The target was a peptidase M15A C-terminal domain-containing protein from Streptosporangiales.

Target sequence: MPARLQHTDAALRLRKAGLRWTSSGGCADRHIRTCTSLEAVRSTTVASVIALRRRSDCPIVVTGGTEVGHAPGTYSHYAGYKLDIKPNRCINRYIRRNNSLQGVRGDGARLYGSSGTVYAREPDHWDILFH

Starting nanobody, numbered sequentially: QVQLQESGGGLVQAGGSLRLSCTTSGLTFGYPAISWFRQAPGEEREFVGAIIWIINATDYADSVKGRFTISRDNAKNTFYLQMNSLKTEDTAVYYCAAGGEDGSRDPRRYKYWGQGTQVTVSS

Predicted starting complex, target first:
Amino acid sequence: MPARLQHTDAALRLRKAGLRWTSSGGCADRHIRTCTSLEAVRSTTVASVIALRRRSDCPIVVTGGTEVGHAPGTYSHYAGYKLDIKPNRCINRYIRRNNSLQGVRGDGARLYGSSGTVYAREPDHWDILFH
Amino acid sequence: QVQLQESGGGLVQAGGSLRLSCTTSGLTFGYPAISWFRQAPGEEREFVGAIIWIINATDYADSVKGRFTISRDNAKNTFYLQMNSLKTEDTAVYYCAAGGEDGSRDPRRYKYWGQGTQVTVSS
């Protein structure tokens, strides 16, 4: 079982690897839906988004983590399997070029994916499942 | 166009077993999760379980964990719900659903639904 990280440790790992995180609510409290929290995130989820940064050489800003307000499930944001990142021209092109279009989710989000990772394009985010 | 068809429902005695099938068309490489839901009369649709085939993961509702198993065939066009140790509380219409990526327990996350198959568990 991968380790579960405290928010401050996870955030430090992102910063050291050249990633950023932000919150529309300006906070990191897991119990507030407008916060961005990395509390209890899987260490492998963090390693995977860092690997994405390295492979793509694109700016990555995490905008959603383990905070409440996301869809429930075993492989959910709250469970530490998903991160939201801010779209930008670099990462949008990278994801679309390097992953197959898998379909469209019930809410309209396009799904791109490859082994172990699924990227859902939402209006303001890439919602990414790291297994 | 994506279409889902459930089959295998019927009447079964408590303690018995039943295997449901979800036959898919147009759902090949583009839908990483297939989920099963059930609905008893006058109730909301309830999550039963999911298989997230692109990552080889499954999830089950607590009420069915250890009794129900989701699987797929090698052709990847049919998904199964094996139901063992059935209880009268399992009586419902069972639906398969597709269009989600993560096996979400929220039925609104799924774009495509079958018509349902009735399972009746008698005491």
């Amino acid at each position: 079982m991968p380790a579960r990280l405290q928010h401050t440790d996870a955030a430090l790992r992102l910063r050291k690897a050249g990633l950023r995180w932000t919150s529309s609510g300006g906070c990191a409290d897991r119990h507030i839906r407008t916060c961005t929290s990395l509390e209890a995130v899987r260490s492998t989820t963090v390693a995977s988004v860092i690997a994405l940064r390295r492979r793509s050489d694109c700016p990555i800003v995490v905008t959603g983590g383990t905070e409440v307000g996301h869809a429930p499930g075993t492989y959910s944001h709250y469970a530490g399997y998903k991160l939201d990142i801010k779209p930008n021209r670099c990462i949008n092109r990278y994801i679309r070029r390097n992953n197959s279009l898998q379909g469209v989710r019930g809410d309209g989000a396009r799904l791109y994916g490859s082994s172990g990772t699924v990227y859902a394009r939402e209006p303001d985010h890439w919602d990414i499942l790291f297994h | 166009q994506v279409q889902l068809q459930e089959s295998g429902g019927g009447l079964v005695q408590a303690g018995g077993s039943l295997r449901l099938s979800c036959t898919t068309s147009g759902l090949t490489f583009g839908y990483p999760a297939i989920s099963w839901f059930r609905q008893a009369p006058g109730e909301e649709r309830e999550f039963v379980g999911a298989i997230i085939w692109i990552i080889n993961a499954t999830d089950y509702a607590d009420s069915v964990k250890g009794r129900f198993t989701i699987s797929r065939d090698n052709a990847k066009n049919t998904f199964y719900l094996q139901m063992n140790s059935l209880k009268t509380e399992d009586t419902a219409v069972y639906y398969c659903a597709a269009g989600g990526e993560d096996g979400s327990r929220d039925p609104r996350r799924y774009k495509y639904w079958g018509q349902g198959t009735q399972v009746t568990v008698s005491s």

All structures and binding effects described here were computed, not measured.

## Mutant 1

The binder received arginine in place of Asp59 (CDR2) and histidine in place of Glu101 (CDR3). Asp59 had hydrogen-bonded to target Thr74, while Glu101 had formed salt bridges with target Lys82 and Arg105. Predicted engagement of the target waned. No reliable pose emerged, perhaps because both acidic contacts were lost, and the starting design remained the parent.

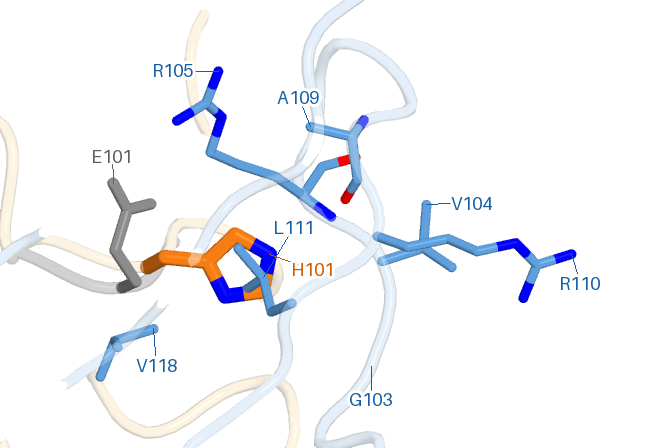
Histidine (orange) in place of Glu101 (gray), overlaid on the parent's pose, with target Arg105, Leu111 and Val118 (blue). Only one of the repeated predictions is pictured each time, with dashes for its possible hydrogen bonds; only those that persist from model to model count as bonds in the text.

## Mutant 2

Proline went in place of Ile55 (CDR2), which had packed against target Gly116 and His131, and valine in place of Ser104 (CDR3), which had grazed target Ala71 and Pro72. The computed verdict on binding was unfavorable. The new contacts were uncertain, but proline may have distorted CDR2.

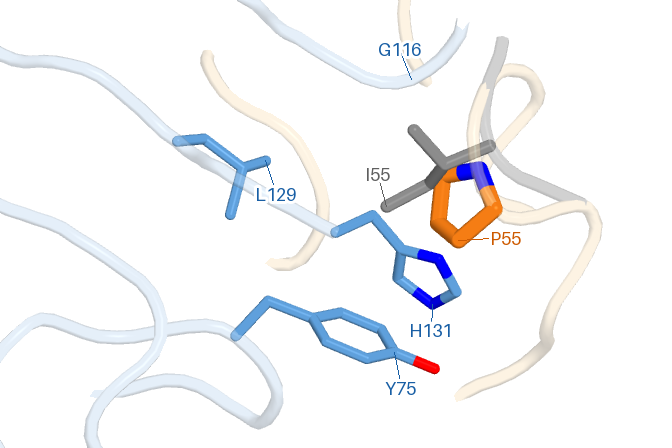
Proline in place of Ile55, with target Tyr75, Gly116, Leu129 and His131.

## Mutant 3

This mutant carried arginine in place of Gly100, which had brushed target Arg105 and Leu111, and glutamine in place of the salt-bridging Glu101. Once both were introduced, the modelled interaction weakened. No convincing complex formed, and a more positive loop plausibly suited the target's basic patch poorly.

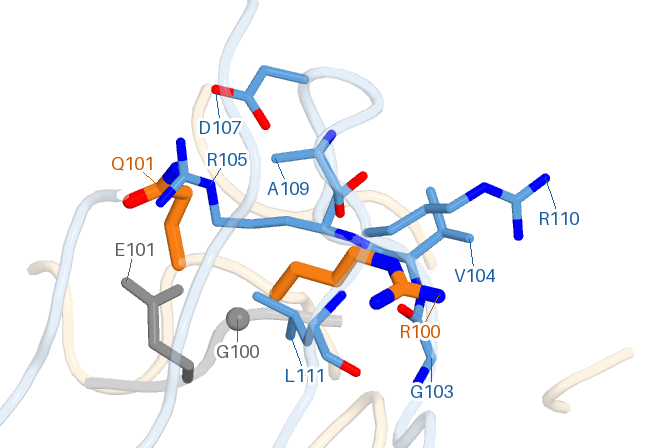
Arginine and glutamine in place of Gly100 and Glu101, overlaid on the parent's pose beside target Arg105 and Leu111.

## Mutant 4

CDR3 took glutamine in place of Arg109 and leucine in place of Lys111. Arg109 had rested against target Ala71 and Arg105 and shared a backbone hydrogen bond with target Gly106, which Lys111 had only skimmed. The prediction was probable impairment. The pose was unresolved, but arginine's packing may have mattered despite the positive charges nearby.

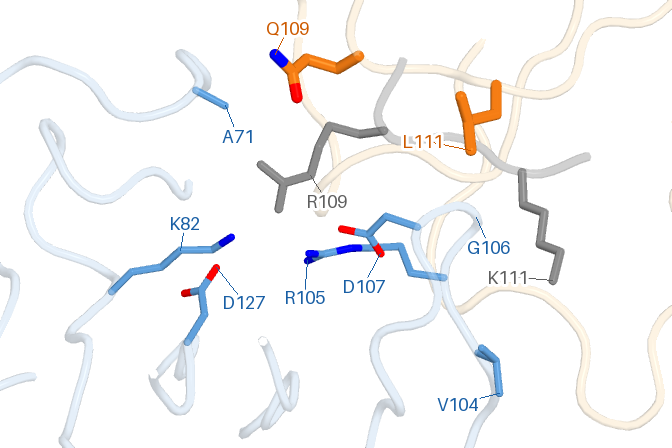
Glutamine and leucine in place of Arg109 and Lys111, with target Ala71, Arg105 and Gly106.

## Mutant 5

Aspartate stood in place of Glu101 and glutamate in place of Arg109, both of which had faced target Lys82 and Arg105. Modelled engagement declined, leaving no dependable pose. Charge alone could not explain this, since an extra acid should have suited those neighbors.

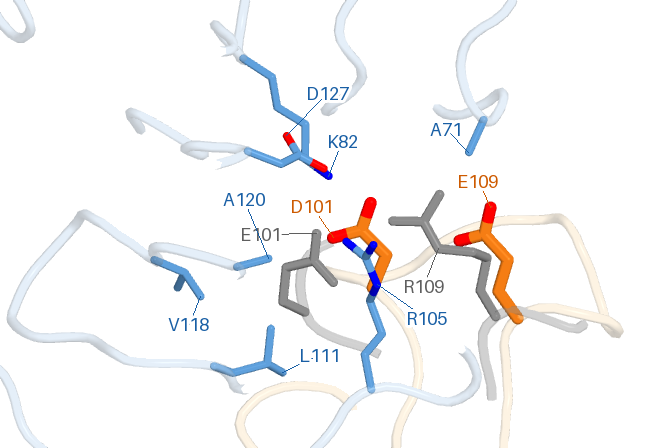
Aspartate and glutamate in place of Glu101 and Arg109, overlaid on the parent's pose beside target Lys82, Arg105 and Asp127.

## Mutant 6

Valine went in place of both Ile54 (CDR2), which had lightly touched the target around Ser114, and Glu101, the partner of target Lys82 and Arg105. The predicted effect on binding was unfavorable. The binder could not be placed reliably, possibly because valine could form no salt bridges.

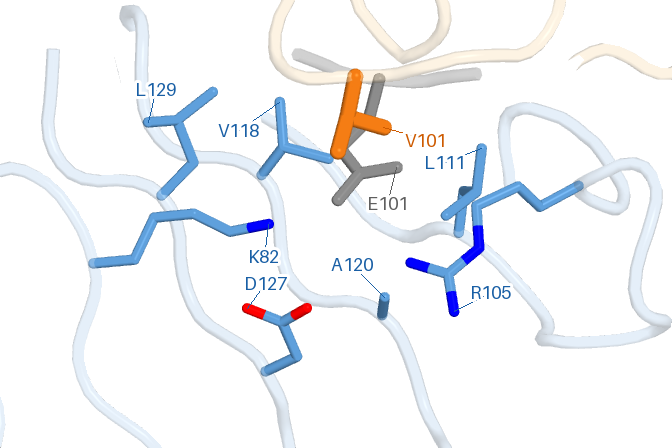
Valine in place of Glu101, with target Lys82, Arg105 and Leu111.

## Mutant 7

The swaps were tyrosine in place of Arg109, which had lain against target Ala71 and Arg105, and threonine in place of Tyr110, which had scarcely reached target Gly106. With both introduced, the computed interaction weakened. The geometry was uncertain, though a third setback without Arg109 suggested that its side chain was useful.

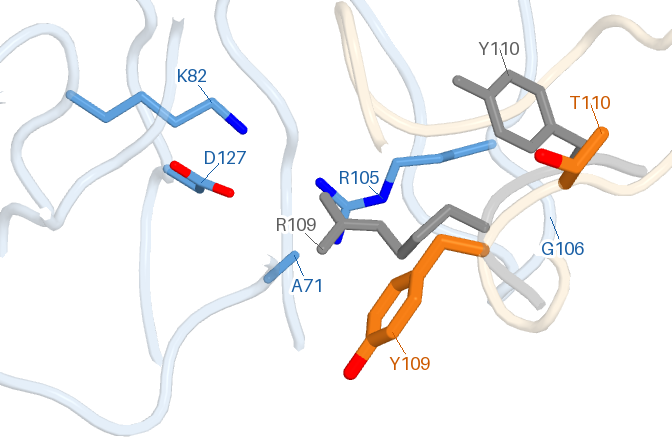
Tyrosine and threonine in place of Arg109 and Tyr110, overlaid on the parent's pose beside target Ala71, Arg105 and Gly106.

## Mutant 8

Tyrosine went in place of Phe29 (CDR1), which had grazed target Gln102, and glutamate in place of Gly99 (CDR3), whose backbone had hydrogen-bonded to that of target Gly106. The forecast for binding was probable impairment. No clear pose resulted; glutamate may have crowded a close backbone approach.

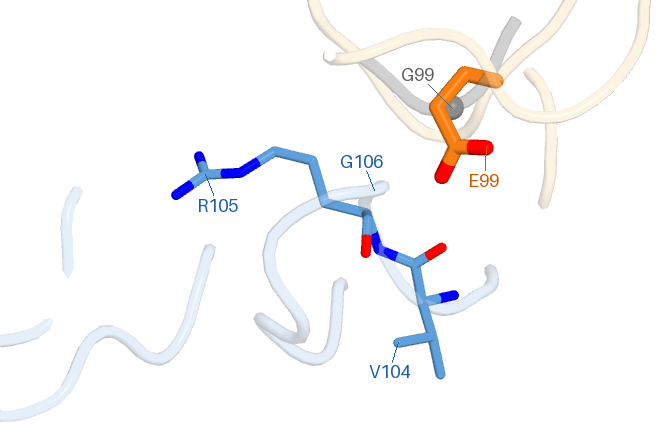
Glutamate in place of Gly99, with target Val104, Arg105 and Gly106.

## Mutant 9

This mutant combined serine in place of Gly99, the backbone partner of target Gly106, with aspartate in place of Glu101, which had bridged target Lys82 and Arg105. Predicted engagement intensified greatly, and this became the parent.

Ser99 hydrogen-bonded to the backbone of target Val104, while Asp101 kept both salt bridges and packed against target Arg105 and Leu111. Binder Pro32 and Ile54 gained packing against target Val118 and Ser114 respectively, and binder Ile55 gained a backbone hydrogen bond to target His131. The shorter acid may have let the loops settle closer, although neither swap was tested alone.

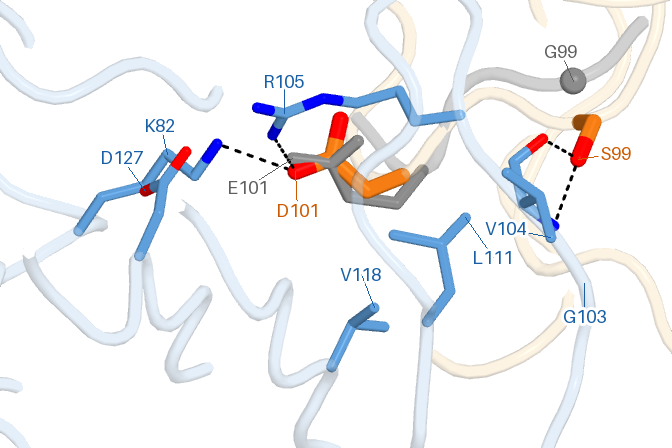
Serine and aspartate in place of Gly99 and Glu101, with target Lys82, Val104 and Arg105.

## Mutant 10

Glutamine went in place of Ile55, which had nestled against target Gly116, Leu129 and His131, and serine in place of Arg108 (CDR3), which had skimmed target Gly106 and Asp107. The computed call on binding was strongly unfavorable. Contacts could not be assigned, but a polar amide may have been a poor substitute for hydrophobic packing.

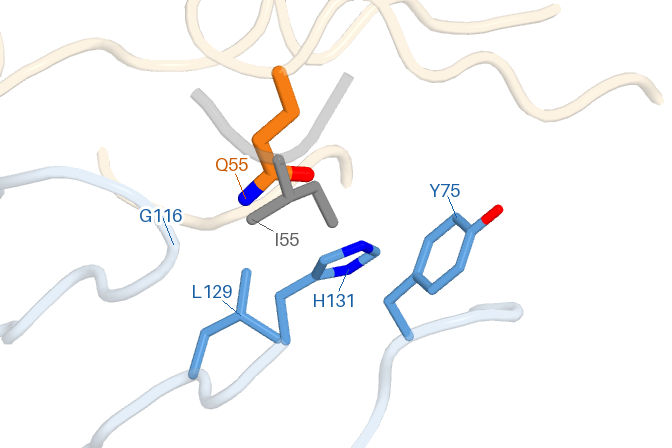
Glutamine in place of Ile55, overlaid on the parent's pose beside target Tyr75, Leu129 and His131.

## Mutant 11

The binder took phenylalanine in place of Tyr31 (CDR1), which had leaned on target Gln102 and Gly103, and arginine in place of Ser99, which had bonded to target Val104. Once these were introduced, the predicted interaction weakened sharply. No trustworthy pose remained; arginine was perhaps too bulky beside the target strand.

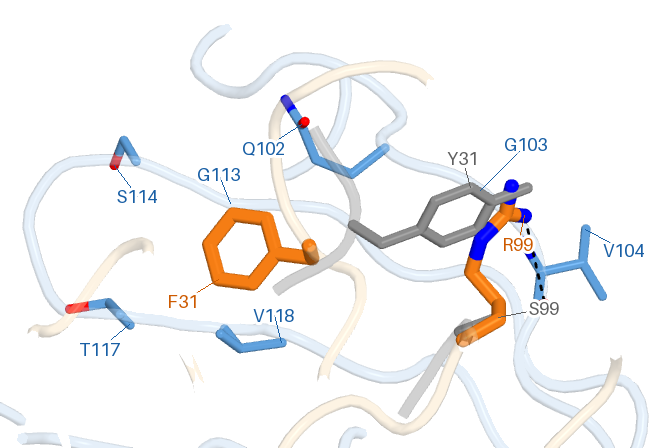
Phenylalanine and arginine in place of Tyr31 and Ser99, with target Gln102, Gly103 and Val104.

## Mutant 12

Tyrosine stood in place of Asp101, which had paired with target Lys82 and Arg105, and threonine in place of Arg108, which had brushed target Gly106 and Asp107. The prediction was probable impairment, and by a wide margin. The arrangement was unresolved, but the result again suggested that binder position 101 needed an acid.

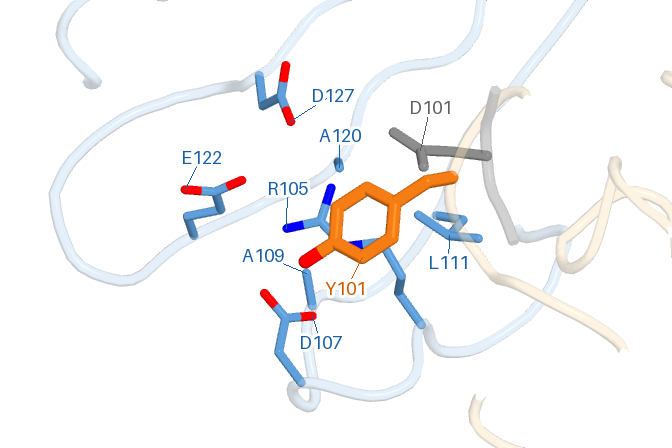
Tyrosine in place of Asp101, overlaid on the parent's pose beside target Arg105, Leu111 and Asp127.

## Mutant 13

Histidine went in place of Thr58 (CDR2), whose backbone had hydrogen-bonded to target Tyr75, and tryptophan in place of Tyr110, which had grazed target Gly106. Modelled engagement intensified, and both swaps were carried forward. His58 and Trp110 touched those same residues only faintly, while binder Lys111 gained packing against target Gly106. These contacts did not readily explain the gain.

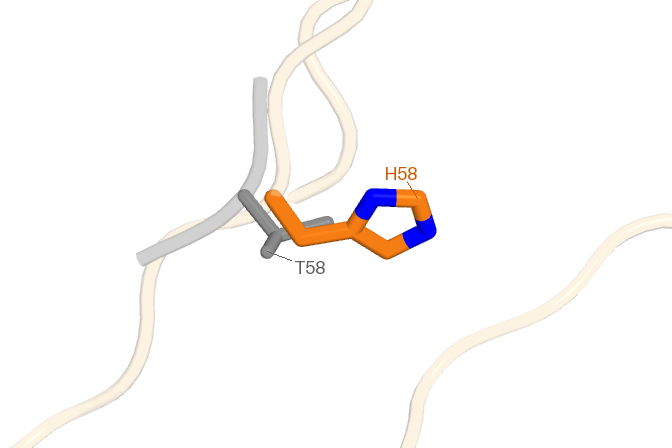
Histidine in place of Thr58, with no target residue close enough to draw.

## Mutant 14

Glycine returned in place of Ser99, which had bonded to target Val104, alongside phenylalanine in place of the binder's Arg105 (CDR3), which had rested on target Pro72 and Gly73. The computed verdict on binding was favorable, making this the parent.

Gly99 made only light contact. Phe105 kept the packing and formed a backbone hydrogen bond with target Pro72. Binder Ser104 also bonded to that proline's backbone, and binder Asp102 gained packing against target Leu129. An aromatic ring may have suited the proline's nonpolar surface, though its effect was not isolated.

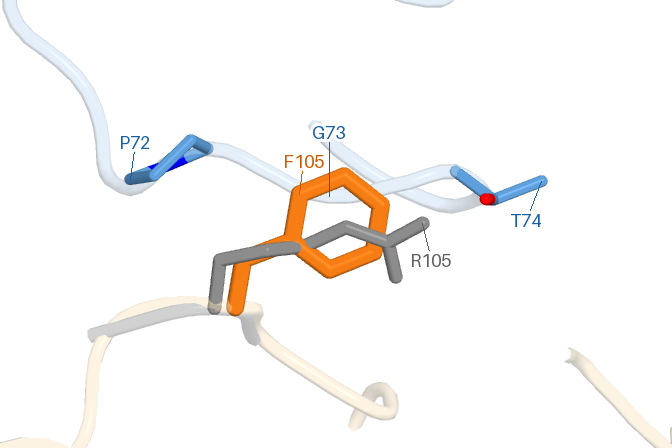
Phenylalanine in place of binder Arg105, with target Pro72, Gly73 and Thr74.

## Mutant 15

The swaps were asparagine in place of Ile55, which had contacted target Tyr75, Gly116, Leu129 and His131, and glutamate in place of Asp102 (CDR3), which had formed a salt bridge with target Lys82. With both present, the modelled interaction weakened greatly. No credible pose emerged; lost hydrophobic packing or an overlong acid could have been responsible.

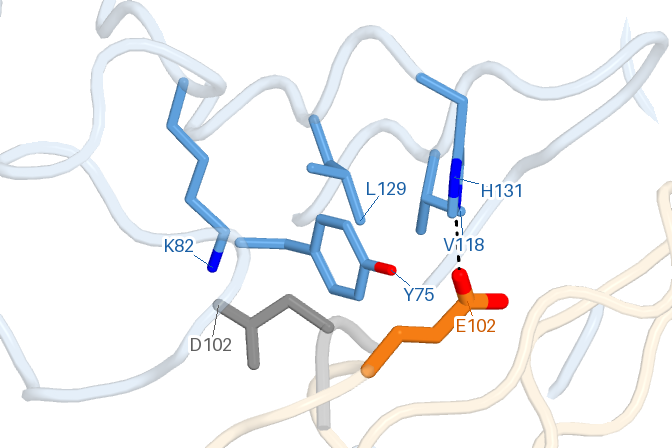
Glutamate in place of Asp102, with target Tyr75, Lys82 and Leu129.

## Mutant 16

Arginine went in place of Asp59, the hydrogen-bond partner of target Thr74, and tryptophan in place of Phe105, which had covered target Pro72 and Gly73. The forecast for binding was probable severe impairment. The contacts were uncertain, but Arg59 had now appeared in two setbacks, and the larger ring may also have fitted poorly.

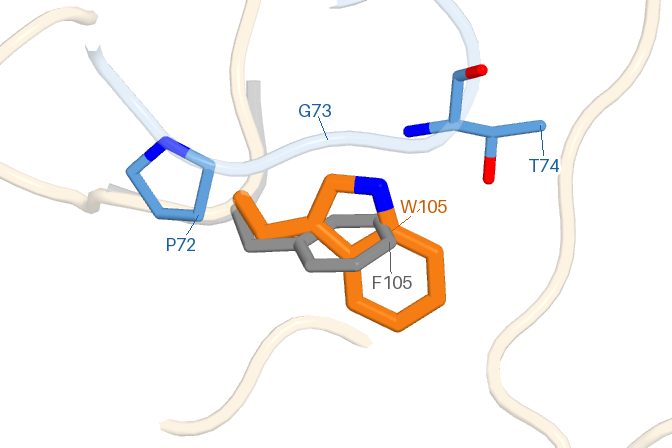
Tryptophan in place of Phe105, overlaid on the parent's pose beside target Pro72, Gly73 and Thr74.

## What the predictions favored

Mutant 14 was the best design, with far better predicted binding than the start and a confidently modelled interface. It retained His58, Asp101, Phe105 and Trp110.

Final sequence: QVQLQESGGGLVQAGGSLRLSCTTSGLTFGYPAISWFRQAPGEEREFVGAIIWIINAHDYADSVKGRFTISRDNAKNTFYLQMNSLKTEDTAVYYCAAGGDDGSFDPRRWKYWGQGTQVTVSS

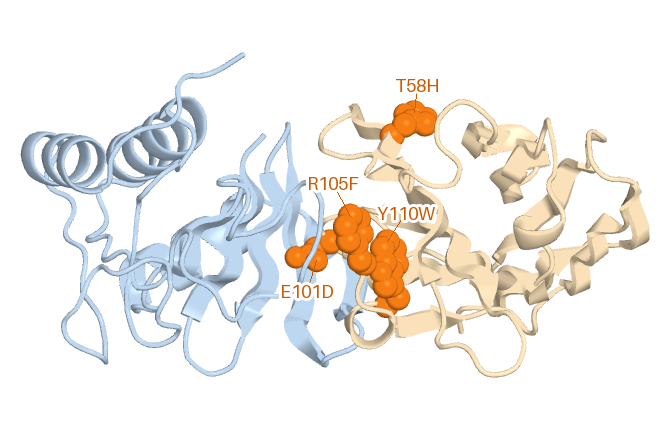
The final complex, with the target pale blue, the binder pale orange and side chains differing from the start as orange spheres.

In CDR3, the predictions favored short acids at 101 and 102, facing the basic patch of target Lys82 and Arg105. They also favored phenylalanine at binder position 105, against target Pro72, and arginine at 109, which ultimately formed a salt bridge with target Asp127. In CDR2, they favored hydrophobic Ile55 against target Tyr75, Leu129 and His131, with Asp59 bonding to target Thr74. Binder Phe29, Tyr31, Pro32 and Ile54 added aromatic and nonpolar packing along the target's strands.

The predictions disfavored binders with a long side chain at 99, no acid at 101, proline or a polar amide at 55, arginine at 59, or a replacement for Arg109. Because the swaps always came in pairs, each of these preferences remained an inference.